The target is a plasmid stabilization protein from Pseudomonadota: MTRARFTREARAEFLAQTAYYETLRKGLGARFRAEIEQAAQLAATFPLHGRPGPASTRSRLVADFPFKLVYAQADFGILIHAVAGDHQLPEYWLGRVRRNGT

The starting antibody Fv, numbered sequentially along each chain: VH: QVQLVQSGAEVKKPGSSVKVSCKASGYTFTSFAYSWVRQAPGQGLEWMGRIIPRFDIANYAQKFQGRVTITADKSTSTAYMELSSLRSEDTAVYYCARAIRPGLGRFVPDYWGQGTTVTVSS VL: QSVLTQPPSASGTPGQRVTISCSGSSSIFASLYINWYQQLPGTAPKLLIYDNNYKARGVPDRFSGSKSGTSASLAISGLQSEDEADYYCAAGIVSKHTDVFGGGIKLTVL

Predicted complex (target, then binder):
């Protein structure tokens, strides 16, 4: 069974954004967490359905939130390098992919 | 391609209200937040508030709390700022700006409308 | 007083390196991410630097940003006459869900 794992940087982004959304409106962080977890599971189950990107990455949109998961295939399934907002500068995460080097 | 076009200049009497529009085009409106910033003649930039249209959540500077209302119409990709109980010191250029979100609750205005001059005089 | 404080003016001559400052109280300044804006006369502000030191798209290499615990700086190397403008620092106060601008600094190129 394929698994989704988050890098340290991606996990930090996920947790920080979840906490921020909860301060903005009660329960919004919980909804965000749920949608991130579902997108991660779908990306692990169907890794080639993600939109291709640089450095052999793919991306999958997160439902209801302006975010995507940026990931690469790995032996255990997928490794998520970023929880990237749609409004952030393109490919701000690219250095992480090269440093975490698969 | 990316555009923010604001409504035209207005002249208002003290005690009245003004509503300035900011129409976005060339991108997905709900992917960004929208800030309103004003500048009185010869003065600096003053942040008034921001709306996150996806969640319909607005936040205001304390100075304007109770007088300003910032809204968005997703169907027309338009943000609005309404300022009530106008006084002569509200004479300023009012800017809308879309904001990128580098994460962690940070908003960075990266594209600004042309500005709307509001003059309050008796 | 303002969360972000800037001197009212600065000057330089063409070709010089000039540094424009922005400061705040030690209690919160360390946690801020500083953005920098240029405003030419009669125009809307333009983003130069965001998150302390990242250059916005299309901004010349001679502009750079840095930050320490209680102050931030915008450096302009190779100063040009078109750099004469007002410069603002800005930051978000995340805990209050608000943003602030510094008072601005008028840069004169002599």
């Amino acid at each position: 069974m394929t698994r989704a794992r988050f890098t340290r940087e991606a996990r930090a982004e996920f947790l920080a954004q979840t906490a921020y959304y909860e301060t903005l409106r009660k329960g919004l962080g919980a909804r965000f967490r749920a949608e991130i977890e579902q997108a991660a599971q779908l990306a692990a189950t169907f890794p080639l359905h993600g939109r291709p990107g640089p450095a052999s990455t793919r991306s999958r949109l997160v439902a209801d939130f302006p975010f995507k998961l940026v990931y690469a295939q790995a032996d255990f399934g997928i490794l998520i390098h970023a929880v990237a907002g749609d409004h952030q500068l393109p490919e701000y995460w690219l250095g992480r992919v090269r440093r975490n080097g698969t | 391609q990316v555009q923010l076009v604001q409504s035209g200049a207005e002249v208002k009497k003290p005690g009245s209200s003004v509503k300035v529009s900011c129409k976005a085009s060339g991108y997905t409106f709900t992917s960004f937040a929208y800030s309103w910033v004003r500048q009185a003649p010869g003065q600096g930039l003053e942040w008034m508030g921001r709306i996150i249209p996806r969640f319909d959540i607005a936040n205001y500077a304390q100075k304007f709390q109770g007088r300003v209302t910032i809204t968005a119409d997703k169907s027309t990709s338009t943000a609005y700022m309404e300022l009530s109980s106008l006084r002569s010191e509200d004479t300023a250029v009012y800017y809308c700006a879309r904001a990128i979100r580098p994460g962690l609750g940070r908003f960075v205005p990266d594209y600004w409308g042309q500005g709307t001059t509001v003059t309050v005089s008796s | 007083q303002s969360v972000l404080t800037q001197p009212p003016s600065a000057s330089g001559t063409p070709g010089q390196r000039v540094t424009i400052s922005c400061s705040g109280s030690s209690s919160i300044f360390a946690s801020l991410y500083i953005n920098w804006y240029q405003q030419l006369p009669g125009t809307a502000p333009k983003l130069l630097i965001y998150d302390n030191n990242y250059k916005a798209r299309g901004v010349p290499d001679r502009f750079s940003g840095s930050k320490s615990g209680t102050s931030a700086s915008l450096a302009i190397s190779g100063l040009q006459s078109e750099d004469e403008a007002d410069y603002y620092c800005a930051a978000g106060i995340v805990s209050k869900h608000t943003d602030v601008f510094g008072g601005g600094i008028k840069l004169t190129v002599l």

All structures and outcomes here come from computed models and a score of their interfaces, and none has been confirmed by experiment.

What does heavy-chain S31Q+I52V do to the starting design?

Result: It is expected to hurt. Originally, heavy-chain S31 in CDR-H1 grazes target D86, and heavy-chain I52 in CDR-H2 rests on target L24. The shorter valine may loosen that hydrophobic contact, but the variant cannot be placed reliably enough to tell.

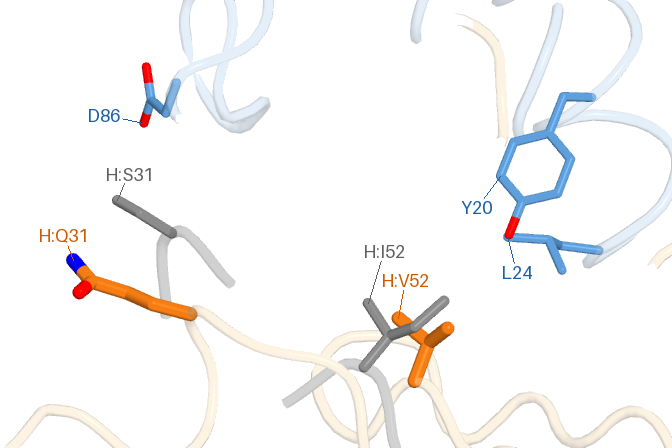
Heavy-chain S31Q+I52V, with old side chains in gray, new ones in orange, and target Y20, L24 and D86 in blue. Here and below, any dashes link polar atoms that lie close in one sampled model; some don't hold up in repeat predictions, and the text doesn't count them.

How does heavy-chain R54S+R101P with light-chain H97N compare with the start?

Result: It is inferior by the score. In the start, heavy-chain R54 meets target P66, heavy-chain R101 meets target H87, and light-chain H97 lies against target T23 and L24. Smaller side chains could cover less surface, though the variant's binding position is uncertain.

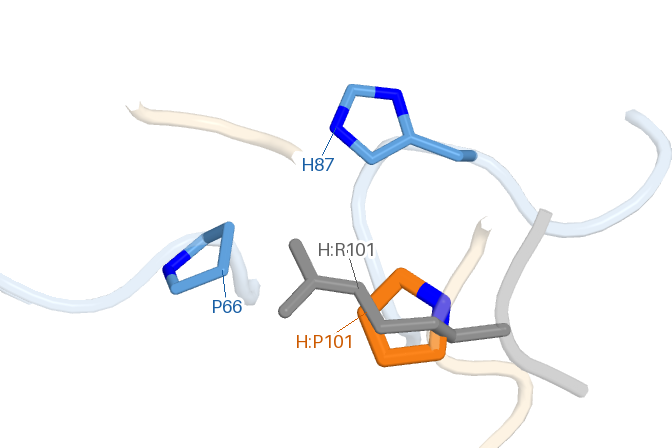
Heavy-chain R101P beside target P66 and H87.

Does heavy-chain S31Q+I57M+P102A help or hurt?

Result: The combination is expected to reduce affinity. Heavy-chain S31 and P102 only brush the target, whereas heavy-chain I57 sits against target L24 and R25. Flexible methionine may fit there less snugly than branched isoleucine, but no dependable model shows the new contacts.

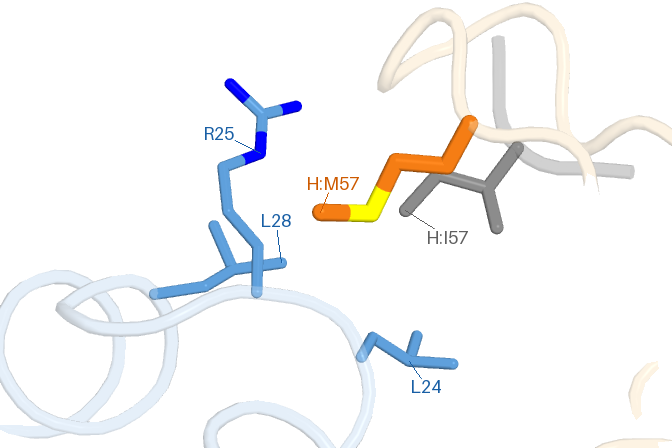
Heavy-chain I57M near target L24, R25 and L28.

What follows from heavy-chain F55E+I57W+I100H?

Result: By the score, this variant is inferior to the start. Heavy-chain F55 nestles among target Y21, L28 and F65, with a backbone hydrogen bond to target R25. Charged glutamate seems ill suited to that hydrophobic patch, although the other replacements and an uncertain pose leave the cause open.

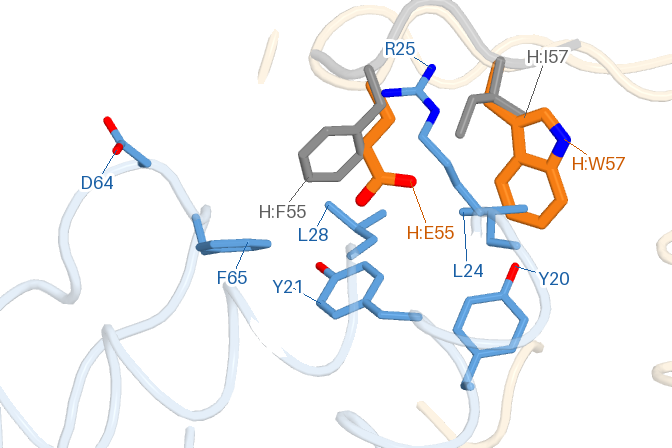
Heavy-chain F55E+I57W laid onto the starting pose, with target Y21, L24, R25, L28 and F65.

How does heavy-chain R54Y+F55N+I100Y fare?

Result: These replacements are expected to hurt. Heavy-chain I100 has no consistent contact to lose, but polar asparagine removes the heavy-chain F55 ring from target Y21, L28 and F65. That loss is a plausible cause, unconfirmed because the variant has no trustworthy placement.

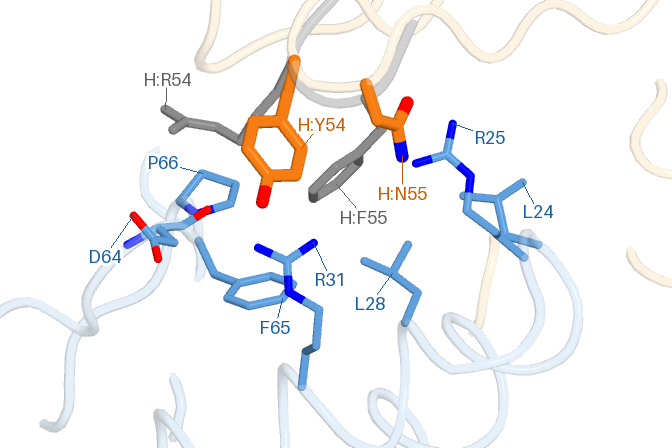
Heavy-chain R54Y+F55N superimposed on the starting pose, near target L28, D64, F65 and P66.

What is the effect of heavy-chain S31Y+F55L?

Result: Reduced affinity is expected, so the start remains the best design so far. Leucine keeps heavy-chain position 55 hydrophobic but offers no ring to target Y21 and F65. Aromatic shape may therefore matter, though the modelled complex is unreliable and heavy-chain S31Y could contribute.

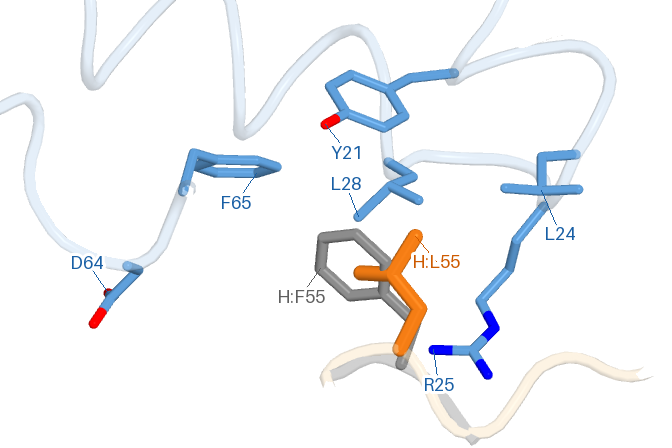
Heavy-chain F55L laid onto the starting pose, among target Y21, L28 and F65.

What happens with heavy-chain R101P+G103Q in CDR-H3?

Result: The pair is expected to help and is carried forward. Heavy-chain P101 keeps arginine's contact with target H87 and adds target P66. Where glycine had no steady partner, heavy-chain Q103 hydrogen-bonds to target E13, and heavy-chain L104 gains a backbone hydrogen bond to target Q17. Proline may stiffen the loop while glutamine's amide reaches the target helix.

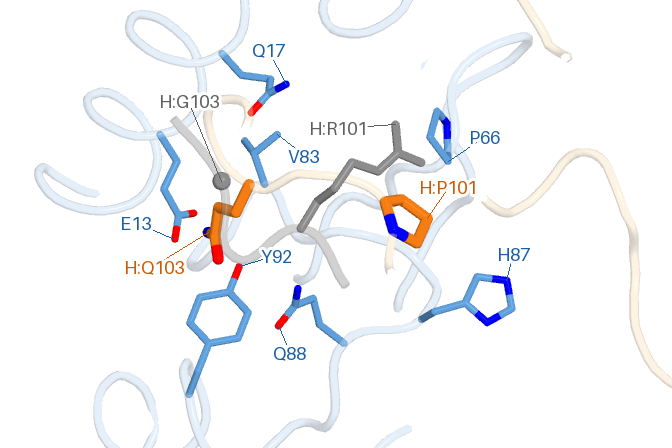
Heavy-chain R101P+G103Q with target E13, Q17, P66 and H87.

On this new background, what does heavy-chain D56E+I57W do?

Result: It is far inferior by the score. Beforehand, heavy-chain D56 skims target R25, while heavy-chain I57 leans on target L24 and R25. Tryptophan may be too bulky there, but the variant settles into no convincing pose that could confirm it.

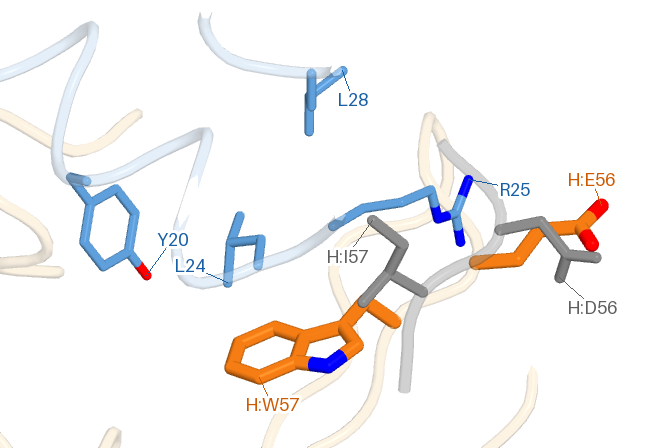
Heavy-chain D56E+I57W near target Y20, L24, R25 and L28.

How does heavy-chain F55G+F107V compare with the best design so far?

Result: It is expected to reduce affinity greatly. Glycine leaves no side chain for target Y21, L28 and F65, and valine removes a ring that lightly touches target Y20. Lost aromatic packing is a reasonable inference, although the new arrangement is unresolved.

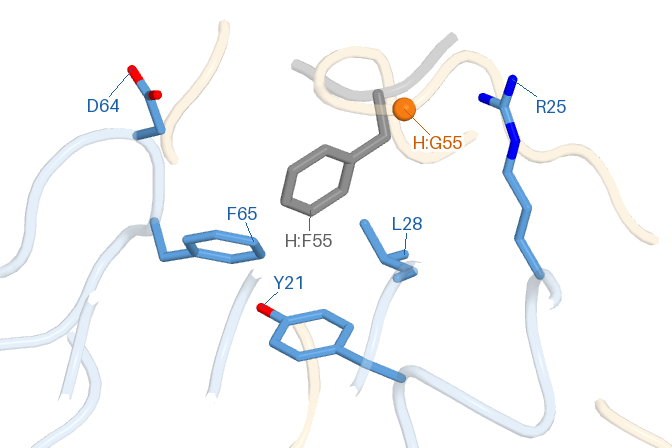
Heavy-chain F55G with target Y21, R25, L28 and F65.

What about heavy-chain F55W+G105Y?

Result: This variant is inferior by the score. Heavy-chain W55 retains phenylalanine's partners, and heavy-chain Y105 lies against target A16 and Y20, where glycine only grazed the latter. Heavy-chain L104 shifts from target A16 to E13, and heavy-chain F107 closes on target Y20. These contacts do not explain the decline.

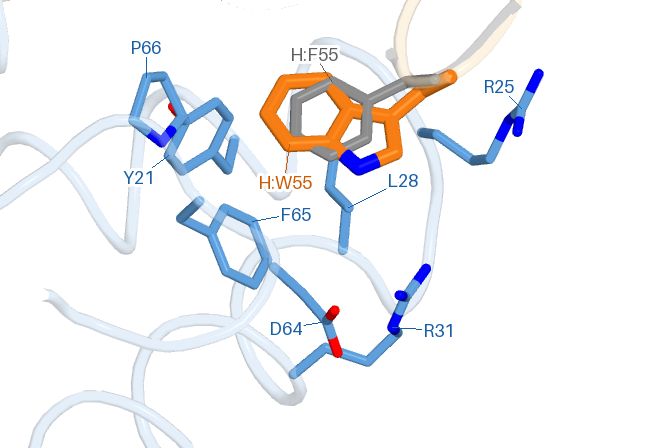
Heavy-chain F55W among target Y21, R25, L28 and F65.

Does heavy-chain S31Y+I57L+Q103Y help or hurt?

Result: It is expected to hurt. Heavy-chain positions 31 and 57 keep their contacts, but heavy-chain Y103 merely rests on target E13, where glutamine made a hydrogen bond. Light-chain H97 also loses its bond to the target T23 backbone. These polar losses may outweigh a new salt bridge between heavy-chain R54 and target D64.

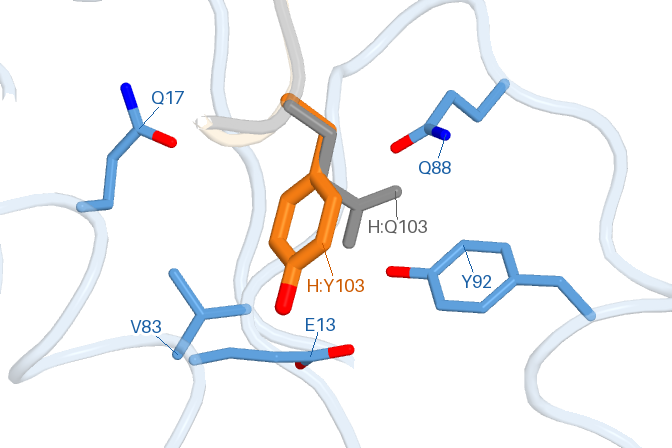
Heavy-chain Q103Y beside target E13, Q17, Q88 and Y92.

What comes of heavy-chain P102L+L104G+R106K?

Result: The set is expected to enhance affinity greatly, giving a new best design so far. Heavy-chain L102 presses against target Q88, where proline had only glancing contacts nearby. Heavy-chain G104 gives up target A16 but keeps the backbone bond to target Q17, which heavy-chain G105 now also bonds. Heavy-chain K106, like arginine, has no steady partner. New packing of heavy-chain Q103 on target E13 and light-chain Y54 on target E91 suggests a better-seated loop, though no single replacement can take the credit.

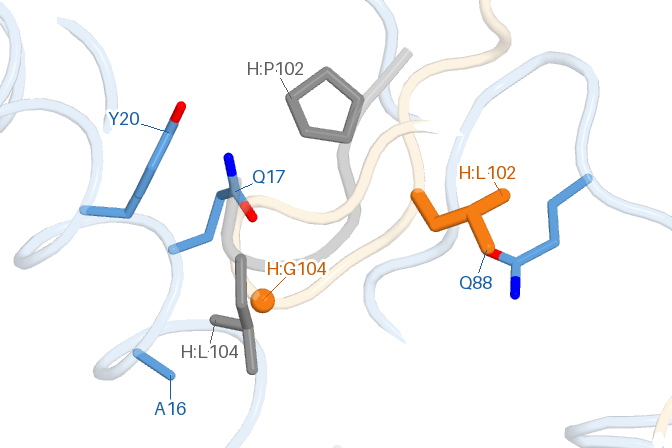
Heavy-chain P102L+L104G with target A16, Q17, Y20 and Q88.

How does heavy-chain I57W with light-chain Y54N+V94Y fare?

Result: By the score, it is inferior. Heavy-chain W57 hydrogen-bonds to the target L24 backbone but leaves target R25. Light-chain N54 loses tyrosine's contacts with target E91 and Y92, light-chain Y94 stays on target Y20, and light-chain H97 parts from target L24. The lost packing may cost more than the new bonding returns.

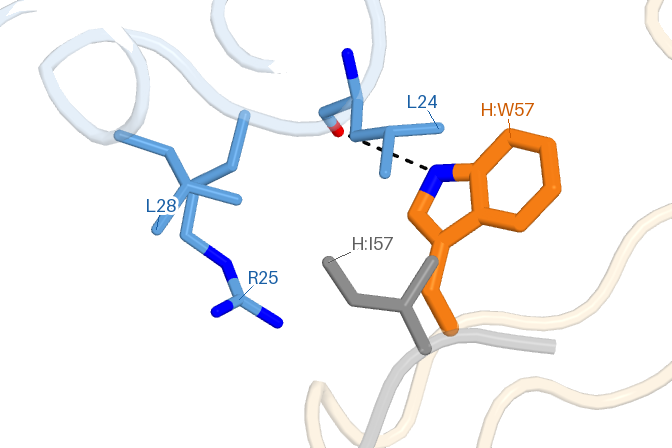
Heavy-chain I57W beside target L24, R25 and L28.

What is the effect of heavy-chain R54L+G104P?

Result: The pair is expected to reduce affinity. Heavy-chain position 54 moves from target D64 to P66. Heavy-chain P104 touches target A16, Q17 and Y20 but lacks glycine's backbone bond to Q17, and neighbouring contacts rearrange. Proline is rigid and has no backbone NH, either of which could disturb this part of the loop.

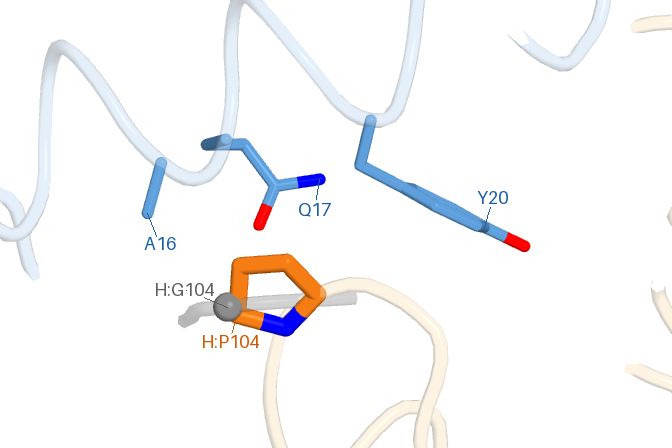
Heavy-chain G104P with target A16, Q17 and Y20.

What does heavy-chain Q103G with light-chain Y54R do?

Result: It is expected to hurt considerably. Heavy-chain Q103 by now lies against target E13 and Y92 and hydrogen-bonds to target Q88, all of which glycine forfeits. Light-chain R54 scarcely reaches target Y92, where tyrosine covered both it and E91. Heavy-chain G105 also loses its bond to target Q17, suggesting that glutamine helps position the loop.

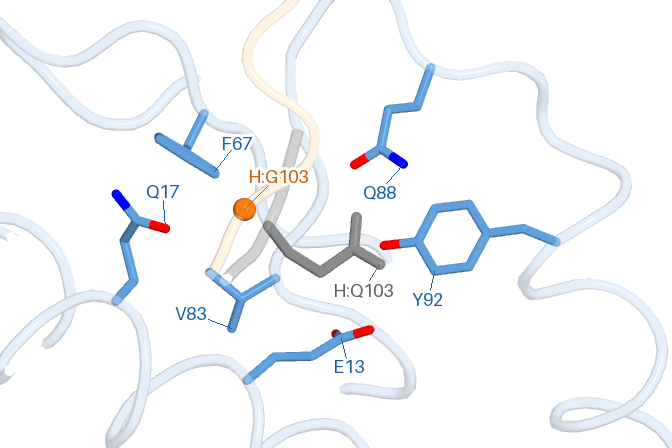
Heavy-chain Q103G near target E13, Q17, Q88 and Y92.

How does heavy-chain L102I+G104Y compare?

Result: It is superior by the score, and both replacements are kept. Heavy-chain I102 preserves the contact with target Q88. Heavy-chain Y104 retains the backbone bond to target Q17 and spreads over target A12, E13 and A16, although light-chain Y54 leaves target E91. The small alanines probably make room for a flat ring along the helix.

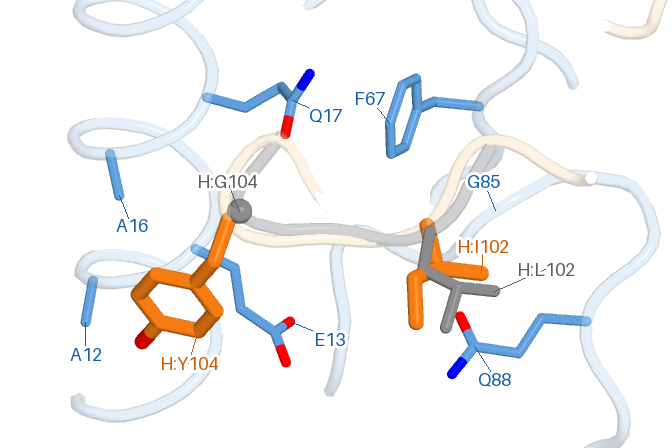
Heavy-chain L102I+G104Y with target A12, E13, A16, Q17 and Q88.

What happens with heavy-chain Q103G+Y104S and light-chain H97N?

Result: Together they are expected to reduce affinity. Heavy-chain G103 again loses target E13, Q88 and Y92, while heavy-chain S104 keeps only the backbone bond to target Q17. Light-chain N97 gains a hydrogen bond to target Y20 but releases target T23 and L24. The smaller residues probably bury too little surface.

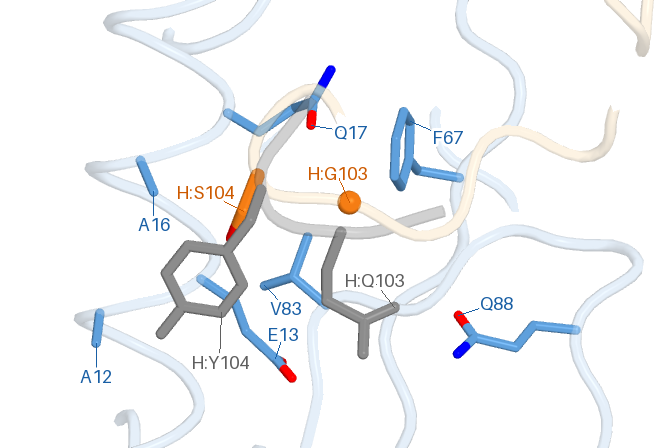
Heavy-chain Q103G+Y104S near target A12, E13, A16, Q17 and Q88.

What follows from heavy-chain R54Y+Y104T?

Result: The variant is far inferior by the score. It removes the arginine beside acidic target D64 and the ring covering target A12, E13 and A16. Lost charge complementarity and lost packing could both matter, but the predicted pose is too uncertain to say.

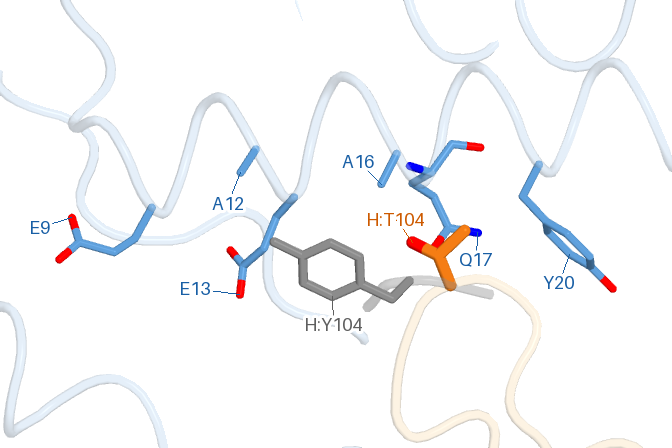
Heavy-chain Y104T with target A12, E13, A16 and Q17.

The best design overall, far superior to the start by the score and with a confidently predicted interface, carries heavy-chain R101P+P102I+G103Q+L104Y+R106K: VH: QVQLVQSGAEVKKPGSSVKVSCKASGYTFTSFAYSWVRQAPGQGLEWMGRIIPRFDIANYAQKFQGRVTITADKSTSTAYMELSSLRSEDTAVYYCARAIPIQYGKFVPDYWGQGTTVTVSS VL: QSVLTQPPSASGTPGQRVTISCSGSSSIFASLYINWYQQLPGTAPKLLIYDNNYKARGVPDRFSGSKSGTSASLAISGLQSEDEADYYCAAGIVSKHTDVFGGGIKLTVL

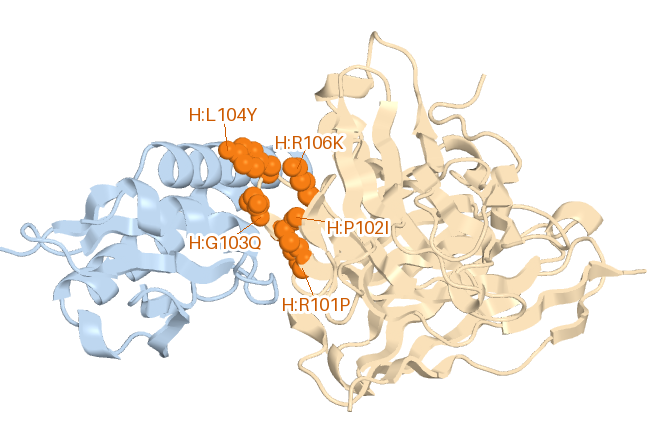
The final complex, with the target in pale blue, the binder in pale orange and side chains that differ from the start as orange spheres.

Against this target, the predictions favor a CDR-H3 that combines close packing with hydrogen bonds. Heavy-chain P101 meets target P66, and an aliphatic residue at heavy-chain 102 meets target Q88. Glutamine at heavy-chain 103 reaches target E13, Q88 and Y92, while tyrosine at heavy-chain 104 covers the helix around target A12 and A16. Heavy-chain 104 and 105 should remain able to make backbone bonds to target Q17.

Around that loop, the models favor phenylalanine at heavy-chain 55 for target Y21, L28 and F65, isoleucine at heavy-chain 57 for target L24 and R25, and arginine at heavy-chain 54 near target D64. Light-chain Y54 supplies a ring for target Y92, as light-chain H97 does for target Y20, T23 and L24.

The predictions argue against replacing heavy-chain F55, and against tryptophan at heavy-chain 57, glycine or tyrosine at heavy-chain 103, and proline or small polar residues at heavy-chain 104. Because every variant combines replacements, each of these preferences remains an inference.